The target is an ABC transporter domain-containing protein: MIQIKNVKKEFIQGQERTEVLRGVELTVEEGEFVAVMGPSGSGKSTLLQLLGGLDLPTDGEILIDGHQLSEMNEKERTIFRRKQIGFVFQNYQLLPTLTVEENVAFPLHADGRLTKENQQTVVELLEAVGLNGLGRKRASLLSGGQQQRVAIARALVNQPSVLLADEPTGNLDRHRAEDILALMCKFNRESKQTIIMVTHDIFAAGFADRIILFKDGVIDQVISRKDDDYAQYVANFMA

The starting binder is a nanobody: DVQLVESGGGLVQPGGSLRLSCAASESIAGIKVLAWYRQGPGEQRELVAVIRDNGRAVYADSVKGRFTISRDNAKNMVYLLMSNLRPEDTAVYYCNRLWGGPWGQGTQVTVSS

Structure prediction before any mutation:
Amino acid sequence: MIQIKNVKKEFIQGQERTEVLRGVELTVEEGEFVAVMGPSGSGKSTLLQLLGGLDLPTDGEILIDGHQLSEMNEKERTIFRRKQIGFVFQNYQLLPTLTVEENVAFPLHADGRLTKENQQTVVELLEAVGLNGLGRKRASLLSGGQQQRVAIARALVNQPSVLLADEPTGNLDRHRAEDILALMCKFNRESKQTIIMVTHDIFAAGFADRIILFKDGVIDQVISRKDDDYAQYVANFMA
Amino acid sequence: DVQLVESGGGLVQPGGSLRLSCAASESIAGIKVLAWYRQGPGEQRELVAVIRDNGRAVYADSVKGRFTISRDNAKNMVYLLMSNLRPEDTAVYYCNRLWGGPWGQGTQVTVSS
């Protein structure tokens, strides 16, 4: 369970204060797939960074599985991110000199040496993301869709509390984007993986259970995917 | 390699209850996610429930409110308490860690009048 309790975030540069988040209240249940959408500059990427433990809120509380992120020091956040957070980025952020299997296993290396159990997990995840037989290939030689499959496997290898995806299909054509979104949905449905995805793409948002509409640093609306006209409503909101 | 052995299956009438057990060959205290799966006749294996190392559990919609997963790290055991069983729950039930290795033999649950 993820609880966001009256979260505020401001940035200070010199004497100027910019309020990016102005009181965000949201609960994400275990096994839920949530999309966060909003206009450019609405604060959605800032929220994702706070949820990922990459920064601290200025005020309010963030709890992930009972762990109070907002009270953690930098060392505690680094350990928490490694163990409990899986990231998927628009630009993949793979280590280009490493192989596919080395990229996927990288989060396990941070906790010590690979074990036979950890090696088997890497093999099984590569199969689950459709990359059988590619483990020894350099990550830099893959297509964008294949690189994103590697990034998803890497994000899942430590069995995180939440998968945070920042525009995960933004660099992919429609066919590859659909394949990646279907894969994320598969993990959500078949493994009950909690997913929070930031996107500006209404097609991508349609894969989530709920769509959280962000405007001016707050949640404006929450829409269920089951609502009949959600796509038109979201398109008008984003306009 | 952690080996997980399922037991506790059997024949039960609709509305009945069973408790499945899963015995691990090594400590499960360090295993973040343990799960029960099932495979019905002619079907693909599907997730039934997961339990995290912090005790949080998530269930498939088809069993929510009827099944309870638990783990006992001291005894290296995972349990599935099944209540209000239906014929649709008939399957071979498997225990594994998420993204785990080889599957065990499973334990057969048959719900029949």
């Amino acid at each position: 369970m993820i609880q966001i309790k009256n979260v505020k975030k401001e940035f200070i540069q010199g004497q100027e204060r910019t309020e990016v988040l102005r009181g965000v209240e949201l609960t994400v249940e275990e096994g839920e797939f949530v999309a966060v959408m909003g206009p450019s500059g609405s604060g959605k990427s800032t929220l994702l960074q706070l949820l990922g433990g990459l920064d601290l809120p200025t005020d309010g509380e963030i709890l992930i599985d009972g762990h109070q992120l907002s009270e953690m020091n930098e060392k505690e956040r680094t350990i928490f991110r490694r163990k409990q957070i899986g990231f998927v980025f628009q630009n993949y952020q793979l280590l280009p000199t490493l192989t596919v299997e080395e990229n996927v296993a990288f989060p396990l290396h941070a906790d010590g040496r690979l074990t036979k159990e950890n090696q088997q997990t890497v093999v099984e995840l590569l199969e689950a993301v459709g990359l059988n037989g590619l483990g020894r290939k350099r990550a830099s030689l893959l297509s964008g869709g294949q690189q994103q499959r590697v990034a998803i496997a890497r994000a899942l290898v430590n069995q995180p509390s939440v998968l945070l995806a920042d525009e995960p299909t933004g660099n992919l054509d429609r066919h590859r984007a659909e394949d990646i979104l279907a894969l994320m949905c598969k993990f959500n449905r078949e493994s009950k993986q909690t997913i929070i995805m930031v996107t500006h793409d209404i097609f991508a948002a349609g894969f989530a259970d709920r769509i959280i509409l962000f405007k001016d640093g707050v949640i404006d609306q929450v829409i269920s995917r089951k609502d009949d006209d959600y796509a038109q409503y979201v398109a008008n909101f984003m306009a | 390699d952690v080996q997980l052995v399922e037991s506790g299956g059997g024949l039960v009438q609709p509305g009945g209850s069973l408790r499945l057990s899963c015995a691990a060959s090594e400590s499960i205290a360090g295993i973040k996610v343990l799960a029960w799966y099932r495979q019905g006749p002619g079907e693909q294996r599907e997730l039934v429930a997961v339990i995290r190392d912090n005790g949080r559990a998530v269930y498939a919609d088809s069993v929510k409110g009827r099944f309870t997963i638990s783990r006992d790290n001291a005894k290296n055991m995972v349990y599935l308490l099944m209540s209000n069983l239906r014929p649709e729950d008939t399957a071979v039930y498997y225990c594994n860690r998420l993204w785990g290795g080889p599957w065990g033999q499973g334990t057969q649950v048959t719900v029949s009048s």

The site combines helices and loops. On the target, it includes acidic E30, D65 and E124, polar Q159 and S191, and hydrophobic L125 and F187. Numbering is sequential along each chain, without an antibody scheme. Nothing here is measured in a lab: the structures are predictions, and every effect is judged by a computed interface score.

Each step makes substitutions in the parent sequence, the best binder so far, and is compared with it.

Q: Step 1 combines E26R and R52S. E26, in CDR1, has no steady contact. R52, in CDR2, forms a salt bridge with target D65 and a hydrogen bond to the Q159 backbone. What happens?

A: Predicted binding is much weaker, so the parent stays. The variant has no reliable pose. Losing arginine's charge and reach is a plausible cause, but neither substitution is isolated.

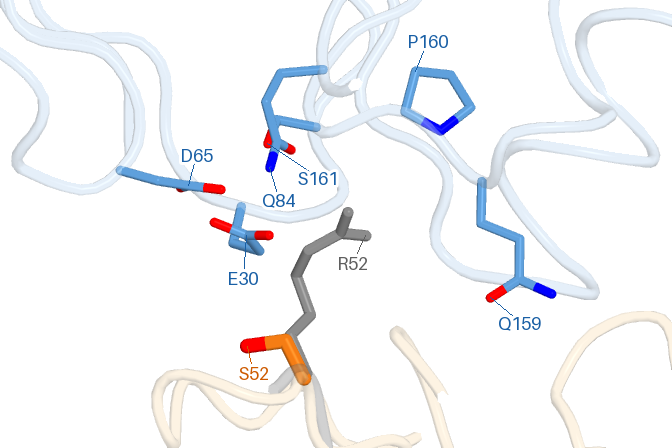
R52S overlaid on the parent's pose near target E30, D65 and Q159, with the old side chain gray, the new one orange and target residues blue. Dashes in these pictures mark polar contacts in a single prediction; the text counts only contacts that most of the models share.

Q: Step 2 is V33T, in CDR1. The valine rests against target Q159 and hydrogen-bonds to it through its own backbone. How does threonine compare?

A: It outperforms in silico and becomes the parent. T33 keeps the backbone bond and also hydrogen-bonds to Q159 through its side chain. Threonine probably suits this spot because it offers a hydroxyl within valine's shape.

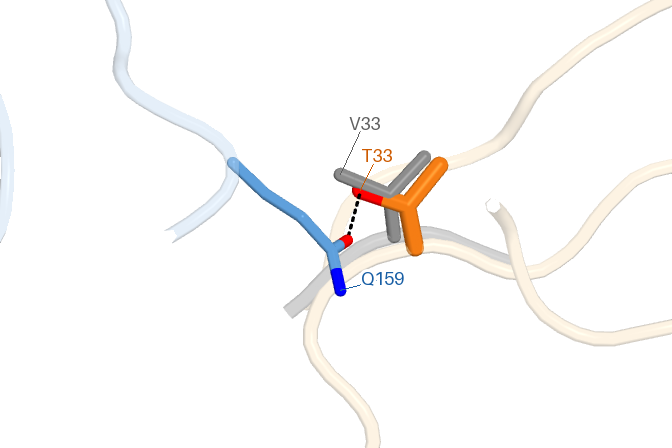
V33T beside target Q159.

Q: Step 3 is L98I, in CDR3, where leucine lies against target Q159 and S191. What does moving the branch point do?

A: The modelled interaction gets stronger, and I98 is carried forward. It touches the same residues, but binder V50 and R52 gain contacts with target S191, and binder R97 gains a salt bridge to target E124, while some hydrogen bonds elsewhere disappear. The more constrained side chain may subtly reseat the binder.

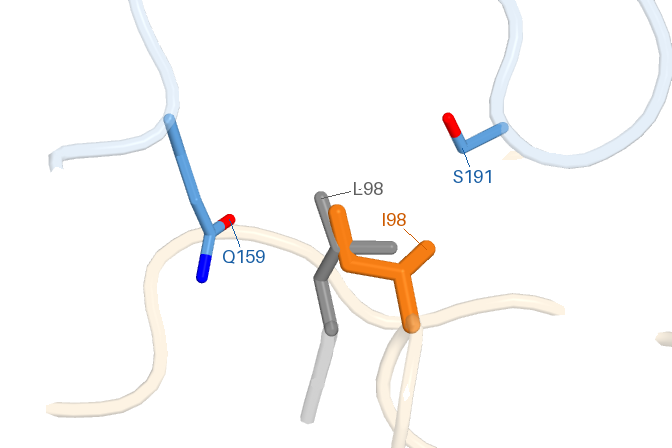
L98I with target Q159 and S191.

Q: Step 4 is R97Y, replacing the CDR3 arginine that forms that salt bridge with target E124. What is the effect?

A: It is expected to reduce affinity sharply and is discarded. Y97 hydrogen-bonds to E124, while binder V50 loses target S191 and binder I98 loses target Q159. A neutral hydroxyl seems a poor replacement for a positive charge facing glutamate.

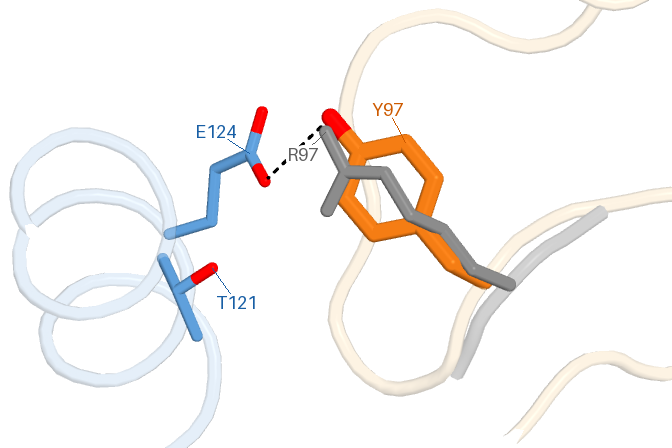
R97Y near target T121 and E124.

Q: Step 5 pairs K32R with V58W. K32, in CDR1, lies along target Q159 and hydrogen-bonds to the backbones of N158 and Q159. V58, in CDR2, touches target E30 and K192. How does the pair fare?

A: It is far inferior by the score and is dropped. No dependable pose emerges. Either larger side chain might crowd the interface, and their effects cannot be separated.

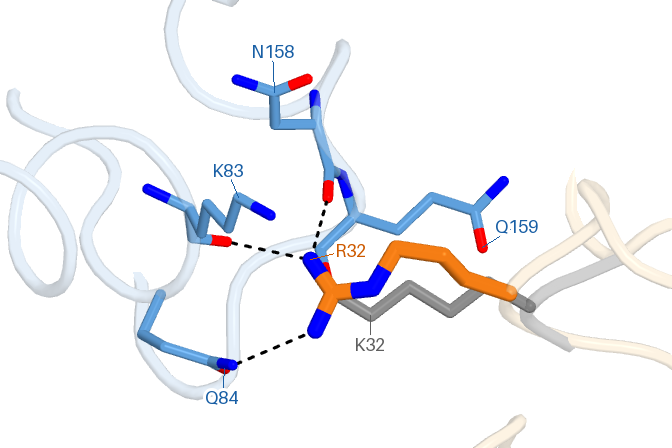
K32R near target K83, N158 and Q159.

Q: Step 6 combines K32G with I98L. The lysine bonds to the target backbone at N158 and Q159, and the isoleucine touches Q159 and S191. What follows?

A: The variant underperforms badly in silico, leaving the parent unchanged. G32 only grazes Q159, and L98 keeps S191 alone. Both positions loosen their hold on Q159, so both may contribute.

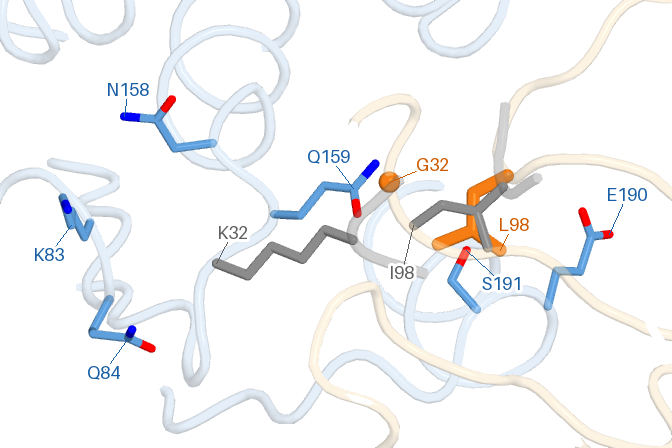
K32G and I98L with target N158, Q159 and S191.

Q: Step 7 is K32N alone, putting an amide in place of the lysine that bonds to target N158 and Q159. What is predicted?

A: The modelled interaction gets much weaker, and K32 stays. The variant cannot be placed with confidence. Asparagine can donate hydrogen bonds, but probably lacks the length and charge to engage those backbone carbonyls as lysine does.

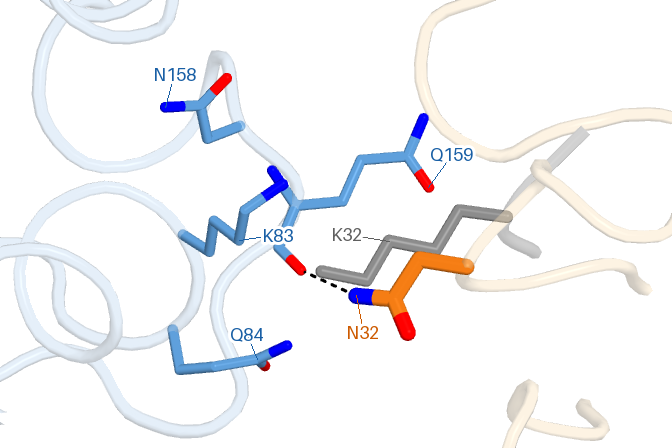
K32N near target K83, N158 and Q159.

Q: Step 8 is A29S, at a CDR1 position without a consistent target contact. What does the hydroxyl do?

A: Predicted binding is about the same, and the parent is retained. S29 finds no steady partner either, presumably because it lies away from the interface.

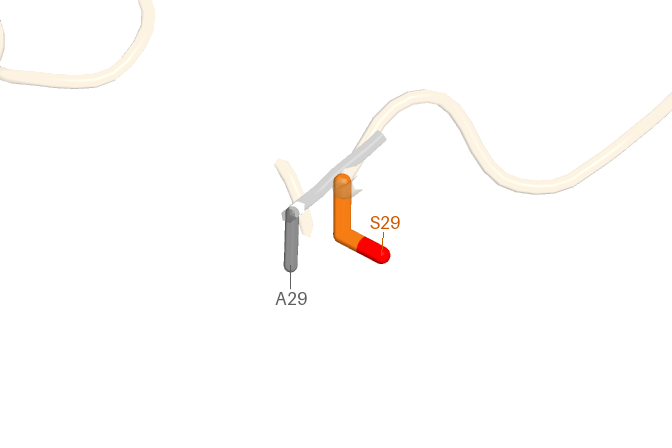
A29S, with no target residue close enough to draw.

Q: Step 9 makes G100S and G101Q in CDR3. G100 brushes target E124, and the backbone of G101 hydrogen-bonds to it. How does this variant rank?

A: It is superior by the score, and both substitutions enter the parent. S100 still only brushes E124, while Q101 trades the backbone bond for packing against target E127. That contact or a less flexible loop could explain the gain, but neither substitution can be credited alone.

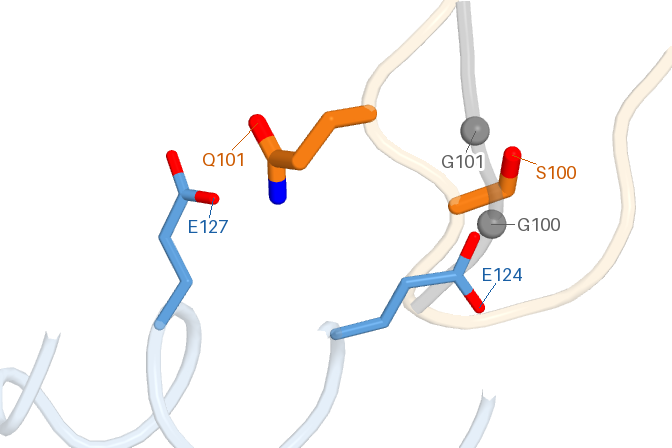
G100S and G101Q near target E124 and E127, with the earlier binder overlaid on the variant's pose.

Q: Step 10 is T33L, at the threonine that hydrogen-bonds to target Q159. How does leucine do?

A: Predicted binding is far weaker, so T33 remains. L33 touches Q159 without a hydrogen bond, and binder R52 loses its bonds to the target backbone at S191 and K192. The position appears to prefer a small, polar side chain.

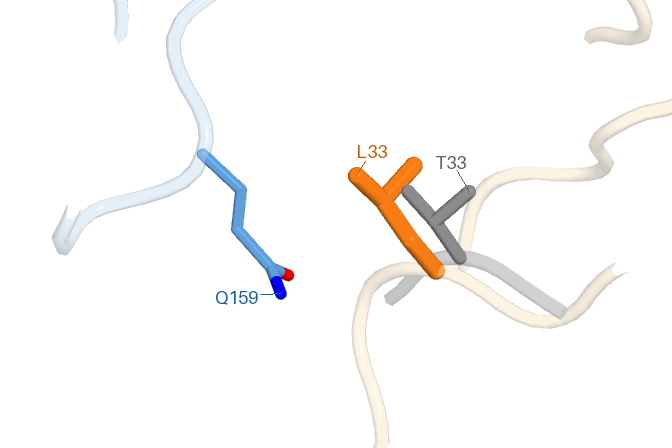
T33L beside target Q159.

Q: Step 11 is V50Q, in CDR2, where valine sits against target S191 and K192. What changes?

A: The variant underperforms by a wide margin in silico and is set aside. Q50 hydrogen-bonds to the S191 backbone, but binder R52 loses its own bond there and its salt bridge to target E30. Framework Y37 also loses its bond to the target E190 backbone. The longer side chain probably unsettles its neighbours.

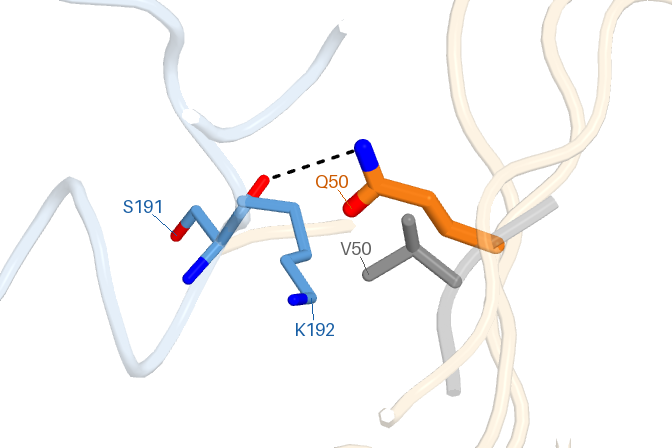
V50Q with target S191 and K192.

Q: Step 12 combines W99F and Q101K in CDR3. W99 nestles against target T121, L125, L156, Q159 and F187, while Q101 touches E127. What is the result?

A: The pair is expected to reduce affinity and is not kept. F99 retains only L125 and F187. K101 adds a salt bridge to E127 and a backbone hydrogen bond to E124. The smaller ring may lose more than the lysine gains, though neither is tested alone.

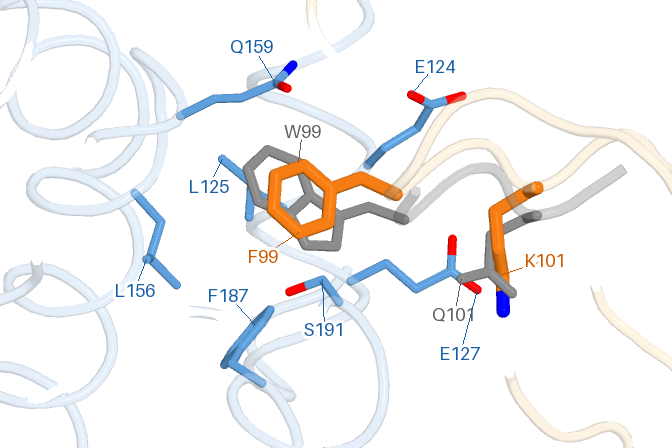
W99F and Q101K with target E124, L125, E127 and F187.

Q: Step 13 pairs V58W with Q101K. The valine contacts target E30 and K192, and the glutamine contacts E127. How does this combination do?

A: It is much inferior by the score, and the parent stands. W58 keeps only K192, and K101 touches E127 without a salt bridge. Binder Y37 and V50 lose their contacts with target residues 190 to 192. Tryptophan's bulk is the likelier cause, although it is never isolated.

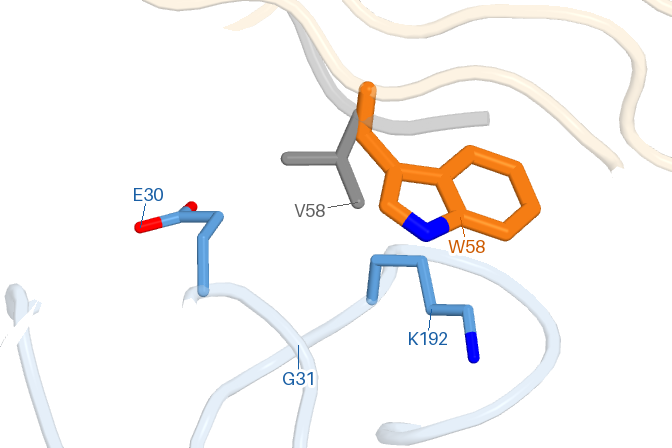
V58W near target E30, G31 and K192.

Q: Step 14 is R56E, at a CDR2 arginine that forms a salt bridge with target E30. What does reversing the charge do?

A: The modelled interaction gets far weaker, and the substitution is rejected. E56 sits close to target E30 and D65, so repulsion between like charges is the likely reason.

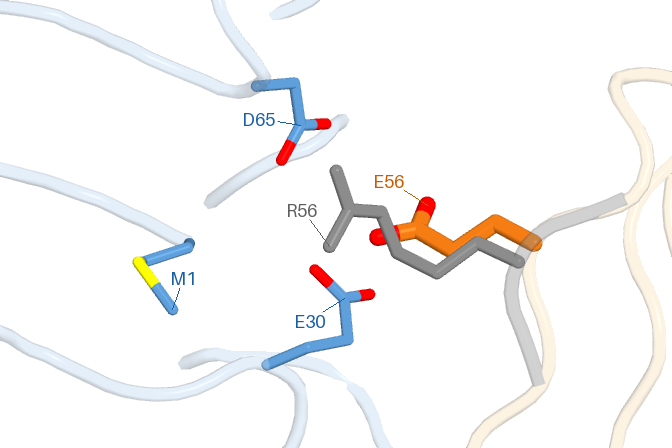
R56E near target M1, E30 and D65.

Q: Step 15 is K32S, replacing the lysine that bonds to the target backbone at N158 and Q159. How does serine compare?

A: Predicted binding is weaker, so lysine stays. S32 touches Q159 but makes neither hydrogen bond, probably because it is too short. The contacts do not explain why it costs less than asparagine.

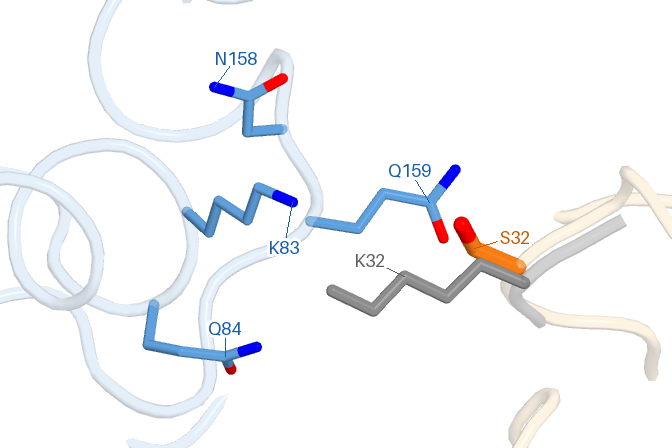
K32S near target K83, N158 and Q159.

Q: Step 16 combines V58T and R97P. V58 lies against target E30 and K192, and R97 forms a salt bridge with target E124. What happens?

A: The pair is expected to reduce affinity greatly and is discarded. T58 keeps only K192, P97 has no steady contact, and binder Q101 loses target E127. Losing the charge at 97 fits the tyrosine result, but proline may also distort CDR3, and T58 may contribute.

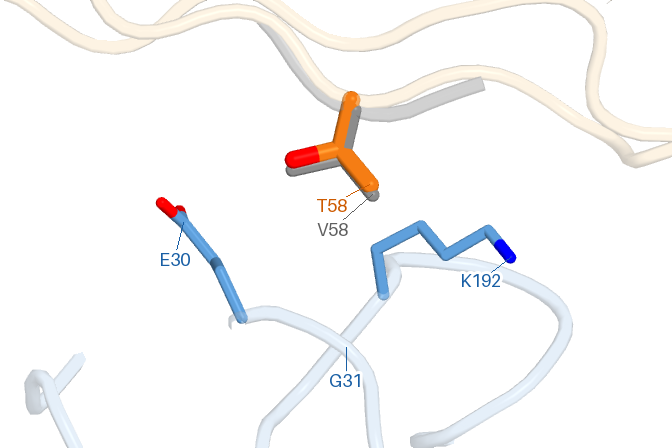
V58T near target E30, G31 and K192.

Q: Step 17 is R56L, exchanging the arginine paired with target E30 for a hydrophobic residue. What is the effect?

A: The variant performs about equally in silico, and the parent is kept. L56 rests against E30. This suggests that the salt bridge is dispensable, and that glutamate's penalty comes mainly from repulsion.

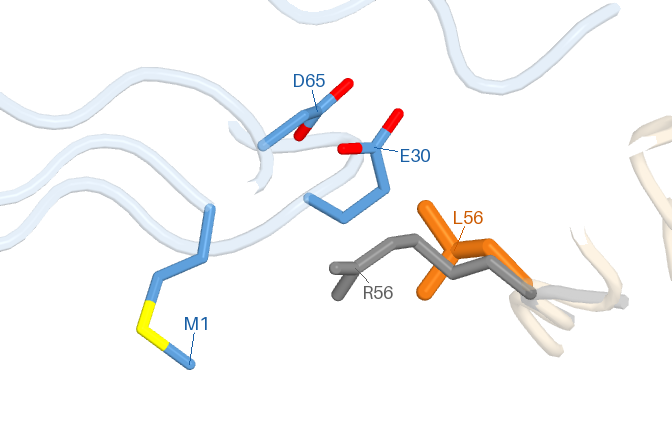
R56L near target M1, E30 and D65.

The best design comes from step 9 and carries V33T, L98I, G100S and G101Q. It is far superior to the start by the score, and its interface is predicted with confidence.

Its sequence is: DVQLVESGGGLVQPGGSLRLSCAASESIAGIKTLAWYRQGPGEQRELVAVIRDNGRAVYADSVKGRFTISRDNAKNMVYLLMSNLRPEDTAVYYCNRIWSQPWGQGTQVTVSS

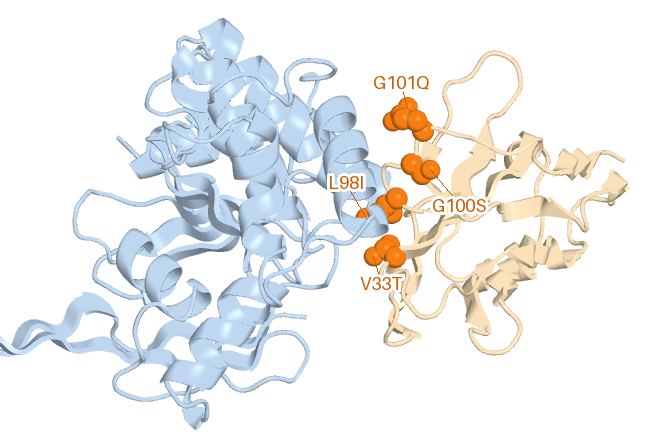
The final complex, with the target pale blue, the binder pale orange and side chains that differ from the start as orange spheres.

The predictions favor a binder that surrounds target Q159. Binder position 32 suits lysine, which reaches the backbone there, 33 suits a small hydrogen-bonding threonine, and 98 suits isoleucine over leucine. Arginine at 97 pairs with target E124, and tryptophan at 99 covers the hydrophobic patch of target L125, L156 and F187. Serine and glutamine at 100 and 101 are favored as a pair.

Along target residues 190 to 192, the predictions favor compact valine at binder position 50, with contacts from Y37, L47, R52 and V58. The evidence for R52, V58 and W99 rests on paired substitutions and is less certain. Binder position 29 tolerates serine, and 56 tolerates leucine. The changes to avoid are shortening K32, enlarging residue 33 or 50, removing the charge at 97, putting an acid at 56 beside target E30 and D65, and probably adding bulk at 58.